# Designing a minibinder for a Neobacillus carboxymuconolactone decarboxylase family protein

The target is a carboxymuconolactone decarboxylase family protein from Neobacillus.

Target sequence: METRYERGLKLLAEVVGLPAHRTKAKLDSFAPEAGIFLAEYFGDFYSRPQLDLKTREMVTLTALAATGKLPQLKVHLQAALNTGCTAEEIKEIMMQLILYTGFPTALNALDTVHEFFNEKENE

Starting binder sequence: ETAEEKKTKASIQRQQRAIKRNKKRLAKSTDKEDRKDIISFIKQLKDINKRDKARLKRLRAARKAAQ

Predicted complex (target, then binder):
Amino acid sequence: METRYERGLKLLAEVVGLPAHRTKAKLDSFAPEAGIFLAEYFGDFYSRPQLDLKTREMVTLTALAATGKLPQLKVHLQAALNTGCTAEEIKEIMMQLILYTGFPTALNALDTVHEFFNEKENE
Amino acid sequence: ETAEEKKTKASIQRQQRAIKRNKKRLAKSTDKEDRKDIISFIKQLKDINKRDKARLKRLRAARKAAQ
């Protein structure tokens, strides 16, 4: 039977990818309990069947953008692509934020999206 | 086919796509620490993929035994 930890590591690897691997390795060396919580909590929510992984990442992008967690938003832009979001869907999410967060928050999110895609183009 | 079989198949496919992406990234990477991280992550993905393939075989066998 798969533990909460094993389930979470698998979903982090599949959904988030290399950025999560790096974050987990850093936490393992300096704050190992946070590394365990990261894996267990991620798996606890992302394994729930009520929303598919694509929908979960769309909700995650919205929450991170609305709260101004821009470094984590950038990490999850890759996760959104990994689960099947398109660049157009990602931009539309940030456009919709204008209605509920106002322009400054949405503009910060759009700038982060633009930066992310510019970096991928040059990779 | 059961819901768990479908879920496991989807996981296997995501893992395979992730392996392909990171192999391409590795081929382009010149930074020593970046390459080390990518290699380690590819290994993790391959281990997960192997376990899920074994899991899928067990799920299929259990379903057929119950028929």

All structures and binding changes described here are computational predictions, not experimental observations.

## Design 1: Asn22Arg

Is the Asn22Arg variant going to bind the target worse than the starting design?

Prediction: Yes, worse. On the binder's first helix, either side chain only grazes target Leu18. Elsewhere, binder Arg51 gains contact with target Glu6, but binder Arg14 leaves target Leu53, and binder Gln15 loses its hydrogen bond and packing with target Glu14. The cost may therefore be indirect. The starting design remains the current lead.

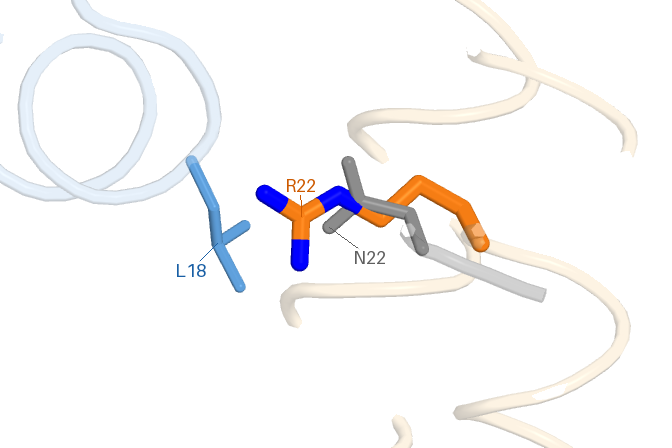
Asn22Arg beside target Leu18, with the old side chain gray, the new one orange and the target residue blue. These views use one predicted model apiece and draw its polar contacts as dashes; only those that persist from model to model count as bonds in the text.

## Design 2: Asp52Met

Is Asp52Met, on the second helix, a neutral change as far as binding goes?

Prediction: Yes, neutral. Aspartate forms a salt bridge with target Lys10 but sits near the negative target Glu14. Methionine packs against Lys10 instead, and binder Ser11 gains a hydrogen bond to Glu14. These contacts and reduced repulsion may offset the lost bridge. The mutation is not kept.

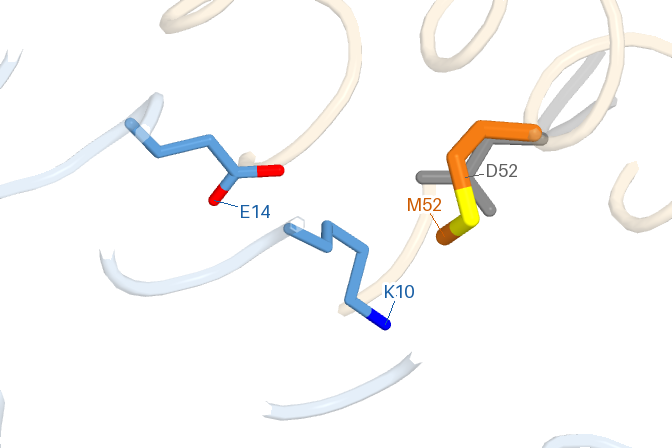
Asp52Met with target Lys10 and Glu14.

## Design 3: Gln15Tyr

Does the Gln15Tyr variant lose affinity for the target?

Prediction: Yes, affinity is lost. This first-helix glutamine hydrogen-bonds to target Glu14 and packs against it. Tyrosine instead rests on target Lys10 and bonds to its backbone, while binder Arg14 and Leu45 lose their packing on target Leu53 and Ala13, respectively. The bulky ring seems to unsettle the surrounding fit, and Gln15 stays.

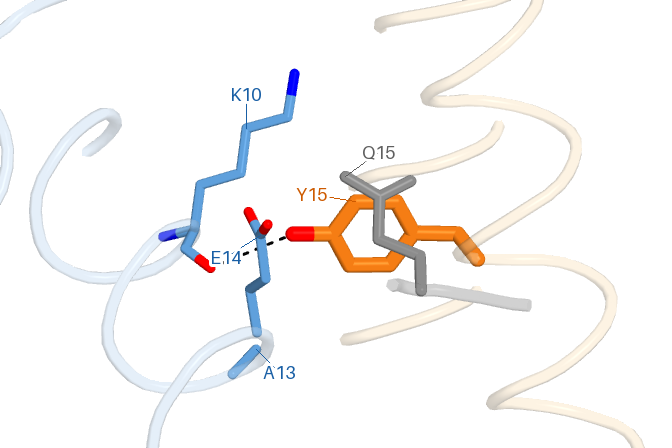
Gln15Tyr with target Lys10, Ala13 and Glu14.

## Design 4: Asp37Gln

In terms of binding, is Asp37Gln an improvement or a regression over the current lead?

Prediction: Neither; it performs on par. On the second helix, a salt bridge to target Arg22 becomes a hydrogen bond, and the packing survives. A neutral polar partner apparently serves as well here. The current lead keeps Asp37.

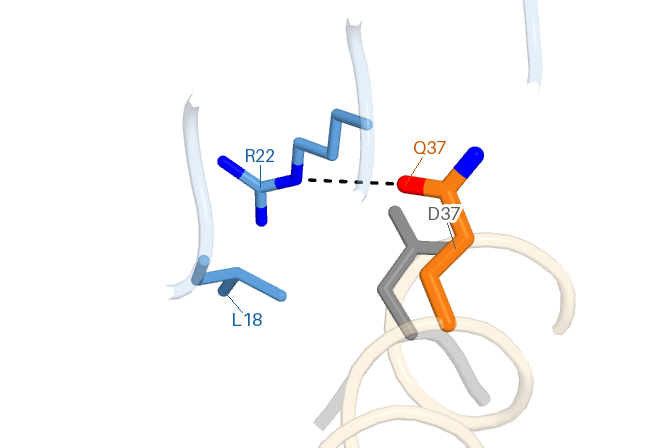
Asp37Gln with target Leu18 and Arg22.

## Design 5: Phe41Val

Is the Phe41Val variant going to bind the target worse?

Prediction: No, about equally. From the second helix, phenylalanine covers target Ala13, Gly17, Leu18 and His21, whereas valine reaches only Leu18 and His21. Binder Ser40 and Gln44 also lose their hydrogen bonds to His21. New packing may compensate: binder Arg21, Asp37 and Ile38 settle against target Asn82, His21 and Leu18, respectively. Phe41 stays.

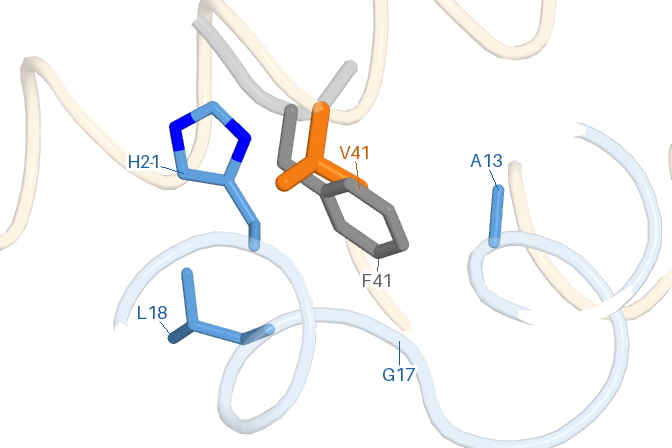
Phe41Val with target Ala13, Gly17, Leu18 and His21.

## Design 6: Lys28Phe

Is Lys28Phe a neutral change for binding?

Prediction: Yes, neutral. This first-helix lysine only brushes Glu123 in a target loop, and phenylalanine finds no lasting contact, so there seems little to lose. The mutation is set aside.

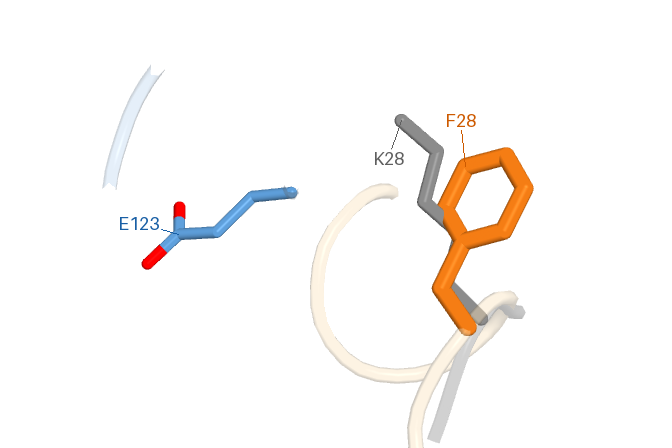
Lys28Phe with target Glu123.

## Design 7: Arg14Phe

Does the Arg14Phe variant lose affinity for the target?

Prediction: No, affinity is preserved. The first-helix arginine forms a salt bridge with target Glu14 and leans on target Leu53; phenylalanine simply packs against Glu14. Binder Gln15 and Leu45 lose packing, and a hydrogen bond to target His21 now comes from binder Phe41's backbone instead of Gln44. The new contacts may balance the losses. Arg14 stays.

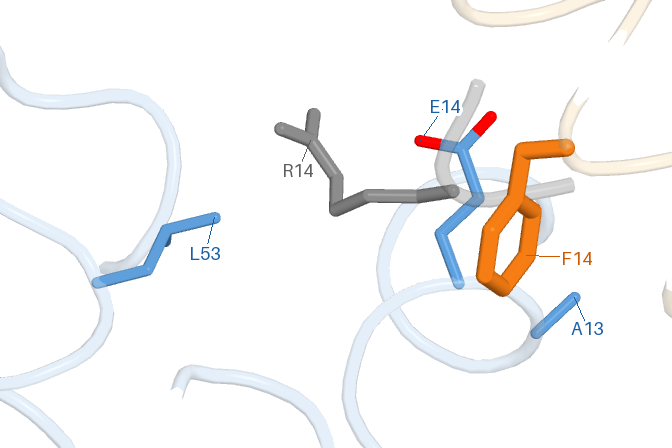
Arg14Phe with target Ala13, Glu14 and Leu53.

## Design 8: Ile48Leu

For binding, is Ile48Leu an improvement or a regression over the current lead?

Prediction: An improvement. Both side chains pack from the second helix against target Lys10, and binder Ser11 gains a hydrogen bond to target Glu14. That bond also appears with the neutral Asp52Met, so it may not be the whole explanation. Leucine branches farther from the backbone and generally favors helices, which could improve the fit. This design becomes the current lead.

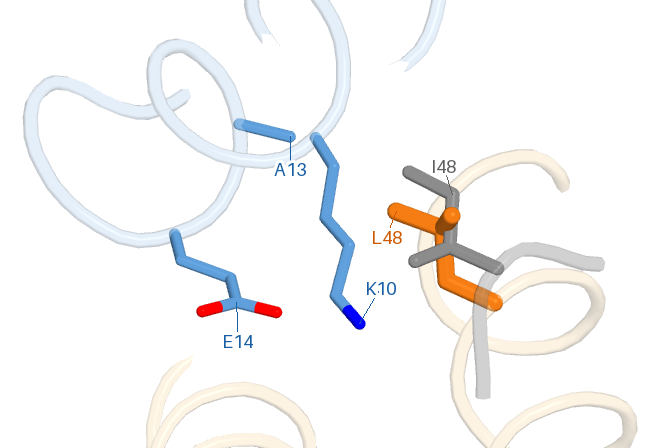
Ile48Leu with target Lys10, Ala13 and Glu14.

## Design 9: Arg14Tyr

Is adding Arg14Tyr going to make the current lead bind worse?

Prediction: Yes, worse. Tyrosine packs against target Glu14 and hydrogen-bonds to its backbone, giving up the salt bridge and the contact with target Leu53. Binder Gln15 loses its packing on Glu14, and hydrogen bonds vanish from binder Arg21 to target Asn82 and from binder Lys28 to target Glu123's backbone. The mutation is dropped.

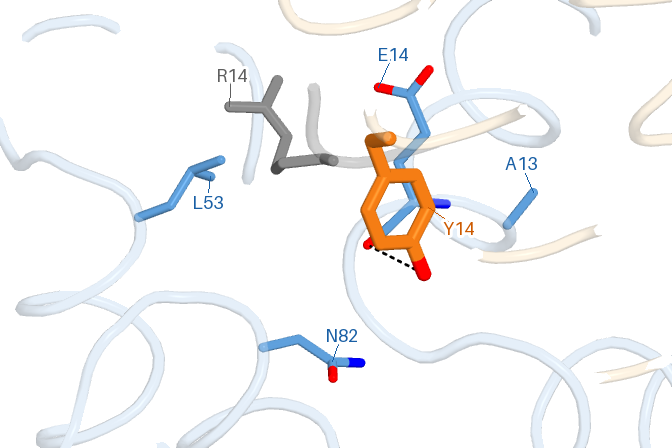
Arg14Tyr with target Ala13, Glu14, Leu53 and Asn82.

## Design 10: Arg14Trp

Is Arg14Trp a neutral change as far as binding goes?

Prediction: No, it's detrimental. Tryptophan lies against target Ala13 and Glu14, without arginine's salt bridge or reach to target Leu53. Phenylalanine sheds those harmlessly, though in the starting design. Unlike it, both tyrosine and tryptophan cost binder Arg21 its hydrogen bond to target Asn82, suggesting that larger rings disturb neighboring contacts. Arg14 stays.

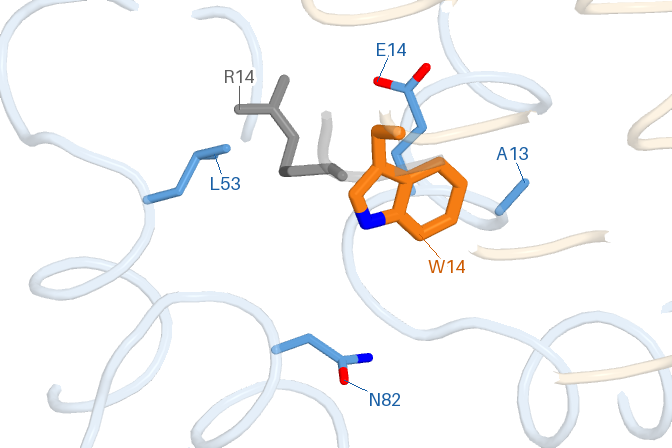
Arg14Trp with target Ala13, Glu14, Leu53 and Asn82.

## Design 11: Asp34Glu

Does the Asp34Glu variant lose affinity for the target?

Prediction: No, affinity is preserved. The second-helix aspartate forms a salt bridge with target Arg22, which the longer glutamate hardly touches, and binder Leu45 slips off target Ala13. Binder Asp37 still pairs with Arg22, perhaps making this bridge dispensable. The current lead is unchanged.

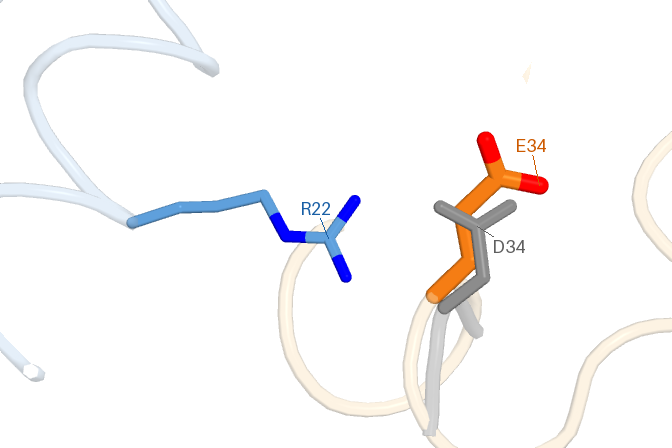
Asp34Glu with target Arg22.

## Design 12: Gln44Leu

In terms of binding, is Gln44Leu a step forward or back from the current lead?

Prediction: Neither; it performs on par. The second-helix glutamine hydrogen-bonds to target His21, while leucine only skims target Ala13 and His21. Binder Leu45 also loses its packing on Ala13. Neither lost contact appears essential, and Gln44 stays.

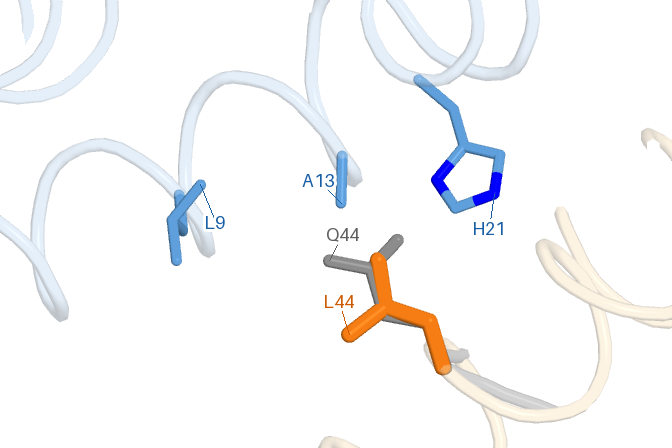
Gln44Leu with target Leu9, Ala13 and His21.

## Design 13: Leu45Glu

Is the Leu45Glu variant going to bind the target worse?

Prediction: Yes, far worse. Leucine on the second helix packs against target Ala13, which glutamate scarcely contacts. Binder Lys28 loses its packing on target Glu123, and binder Gln44 its bond to target His21. Since other designs lose the Ala13 contact harmlessly, the likelier cost is placing a charge, poorly hydrated and unpaired, beside a nonpolar patch. Leu45 stays.

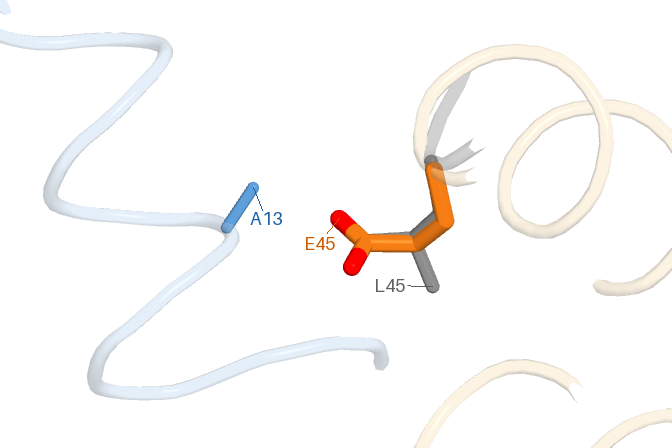
Leu45Glu with target Ala13.

## Design 14: Lys28Arg

Is Lys28Arg neutral as far as binding goes?

Prediction: Yes, neutral. In the current lead, lysine packs against target Glu123 and hydrogen-bonds to its backbone. Arginine keeps the charge and packing without the bond, which suggests the bond adds little. The mutation is not kept.

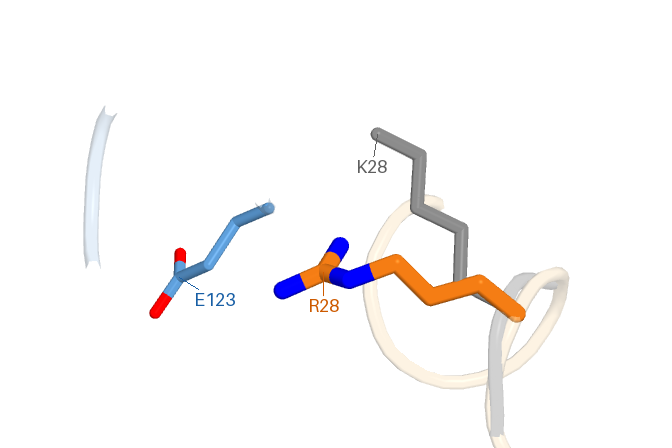
Lys28Arg with target Glu123.

## Design 15: Gln13Ala

Does the Gln13Ala variant lose affinity for the target?

Prediction: No, affinity is preserved. Neither residue makes lasting contact with the target from this first-helix position, and alanine generally sits comfortably in helices. The current lead keeps Gln13.

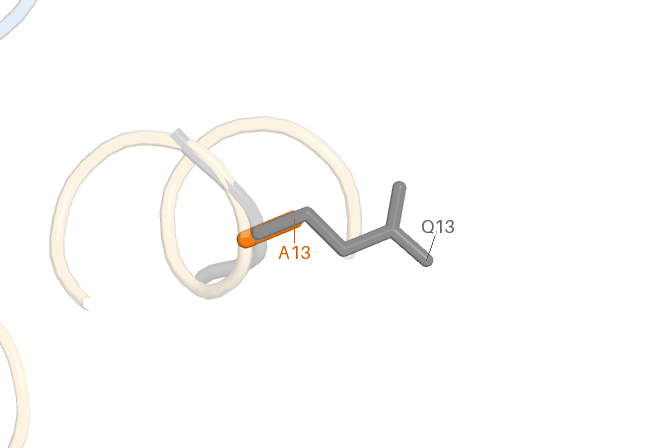
Gln13Ala, with no target residue near enough to be drawn.

## Design 16: Asp52Asn

In terms of binding, is Asp52Asn an improvement or a regression over the current lead?

Prediction: A large regression. Asparagine resembles aspartate in shape but cannot form the salt bridge, and it only grazes target Lys10 and Glu14. Methionine, tolerated in the starting design, is also uncharged but packs against Lys10. The position thus seems to need a hold on that lysine, through either charge or packing. Asp52 stays.

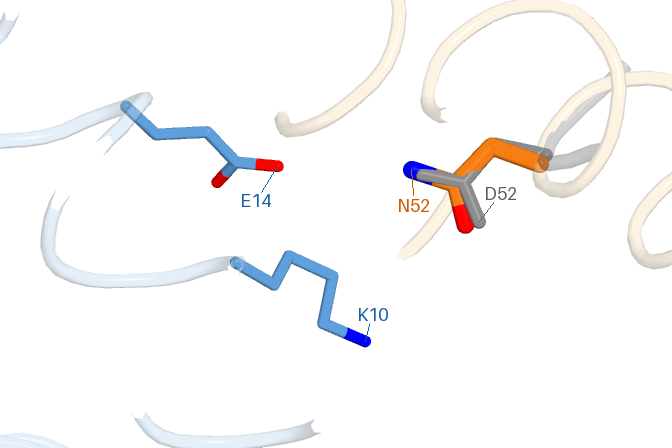
Asp52Asn with target Lys10 and Glu14.

## Design 17: Ser11His

Is the Ser11His variant going to bind the target worse?

Prediction: No, better. This first-helix serine offers only a hydrogen bond to target Glu14. Histidine keeps such a bond and also packs against target Lys10, Leu11 and Glu14. Its polar ring probably fills space that serine leaves empty. Ser11His joins Ile48Leu in the current lead.

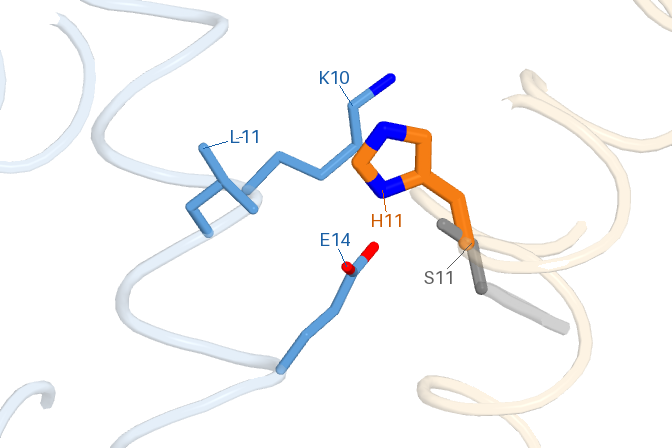
Ser11His with target Lys10, Leu11 and Glu14.

## Design 18: Gln44Leu

With binder His11 in place, is Gln44Leu a neutral change for binding?

Prediction: Yes, neutral. The hydrogen bond to target His21 again disappears, and leucine makes only glancing contact with target Leu9 and His21. The bond seems optional in both settings. The mutation is not kept.

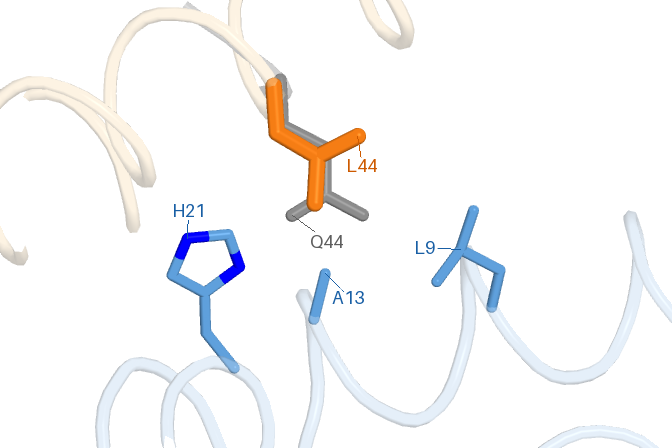
Gln44Leu with target Leu9, Ala13 and His21.

## What this target wants from a binder

The best design is Ser11His/Ile48Leu. It is predicted to bind far better than the starting design, with a confidently modelled interface.

Final sequence: ETAEEKKTKAHIQRQQRAIKRNKKRLAKSTDKEDRKDIISFIKQLKDLNKRDKARLKRLRAARKAAQ

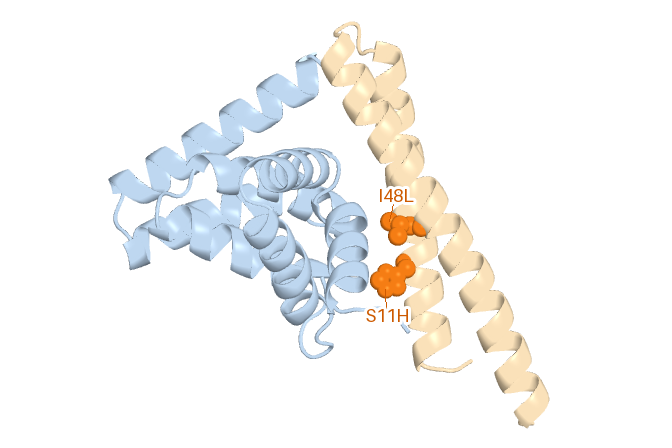
The final complex, with the target pale blue, the binder pale orange and the Ser11His/Ile48Leu side chains as orange spheres.

The predictions favor a close fit around target Lys10, Ala13 and Glu14. On the binder's first helix, that means a hydrogen-bonding ring at His11, with Arg14 and Gln15 as polar partners for Glu14. On the second, it means nonpolar leucines at 45 and 48, and a side chain at 52 that holds Lys10 by salt bridge or packing.

Binder Arg21's hydrogen bond to target Asn82 may also be worth preserving. Binder positions 34, 37, 41 and 44, around target Leu18, His21 and Arg22, tolerate the individual mutations tried, as do binder positions 13 and 28.

In the binder, the predictions most strongly disfavor glutamate at 45 and asparagine at 52. They also weigh against tyrosine or tryptophan at 14, tyrosine at 15 and arginine at 22.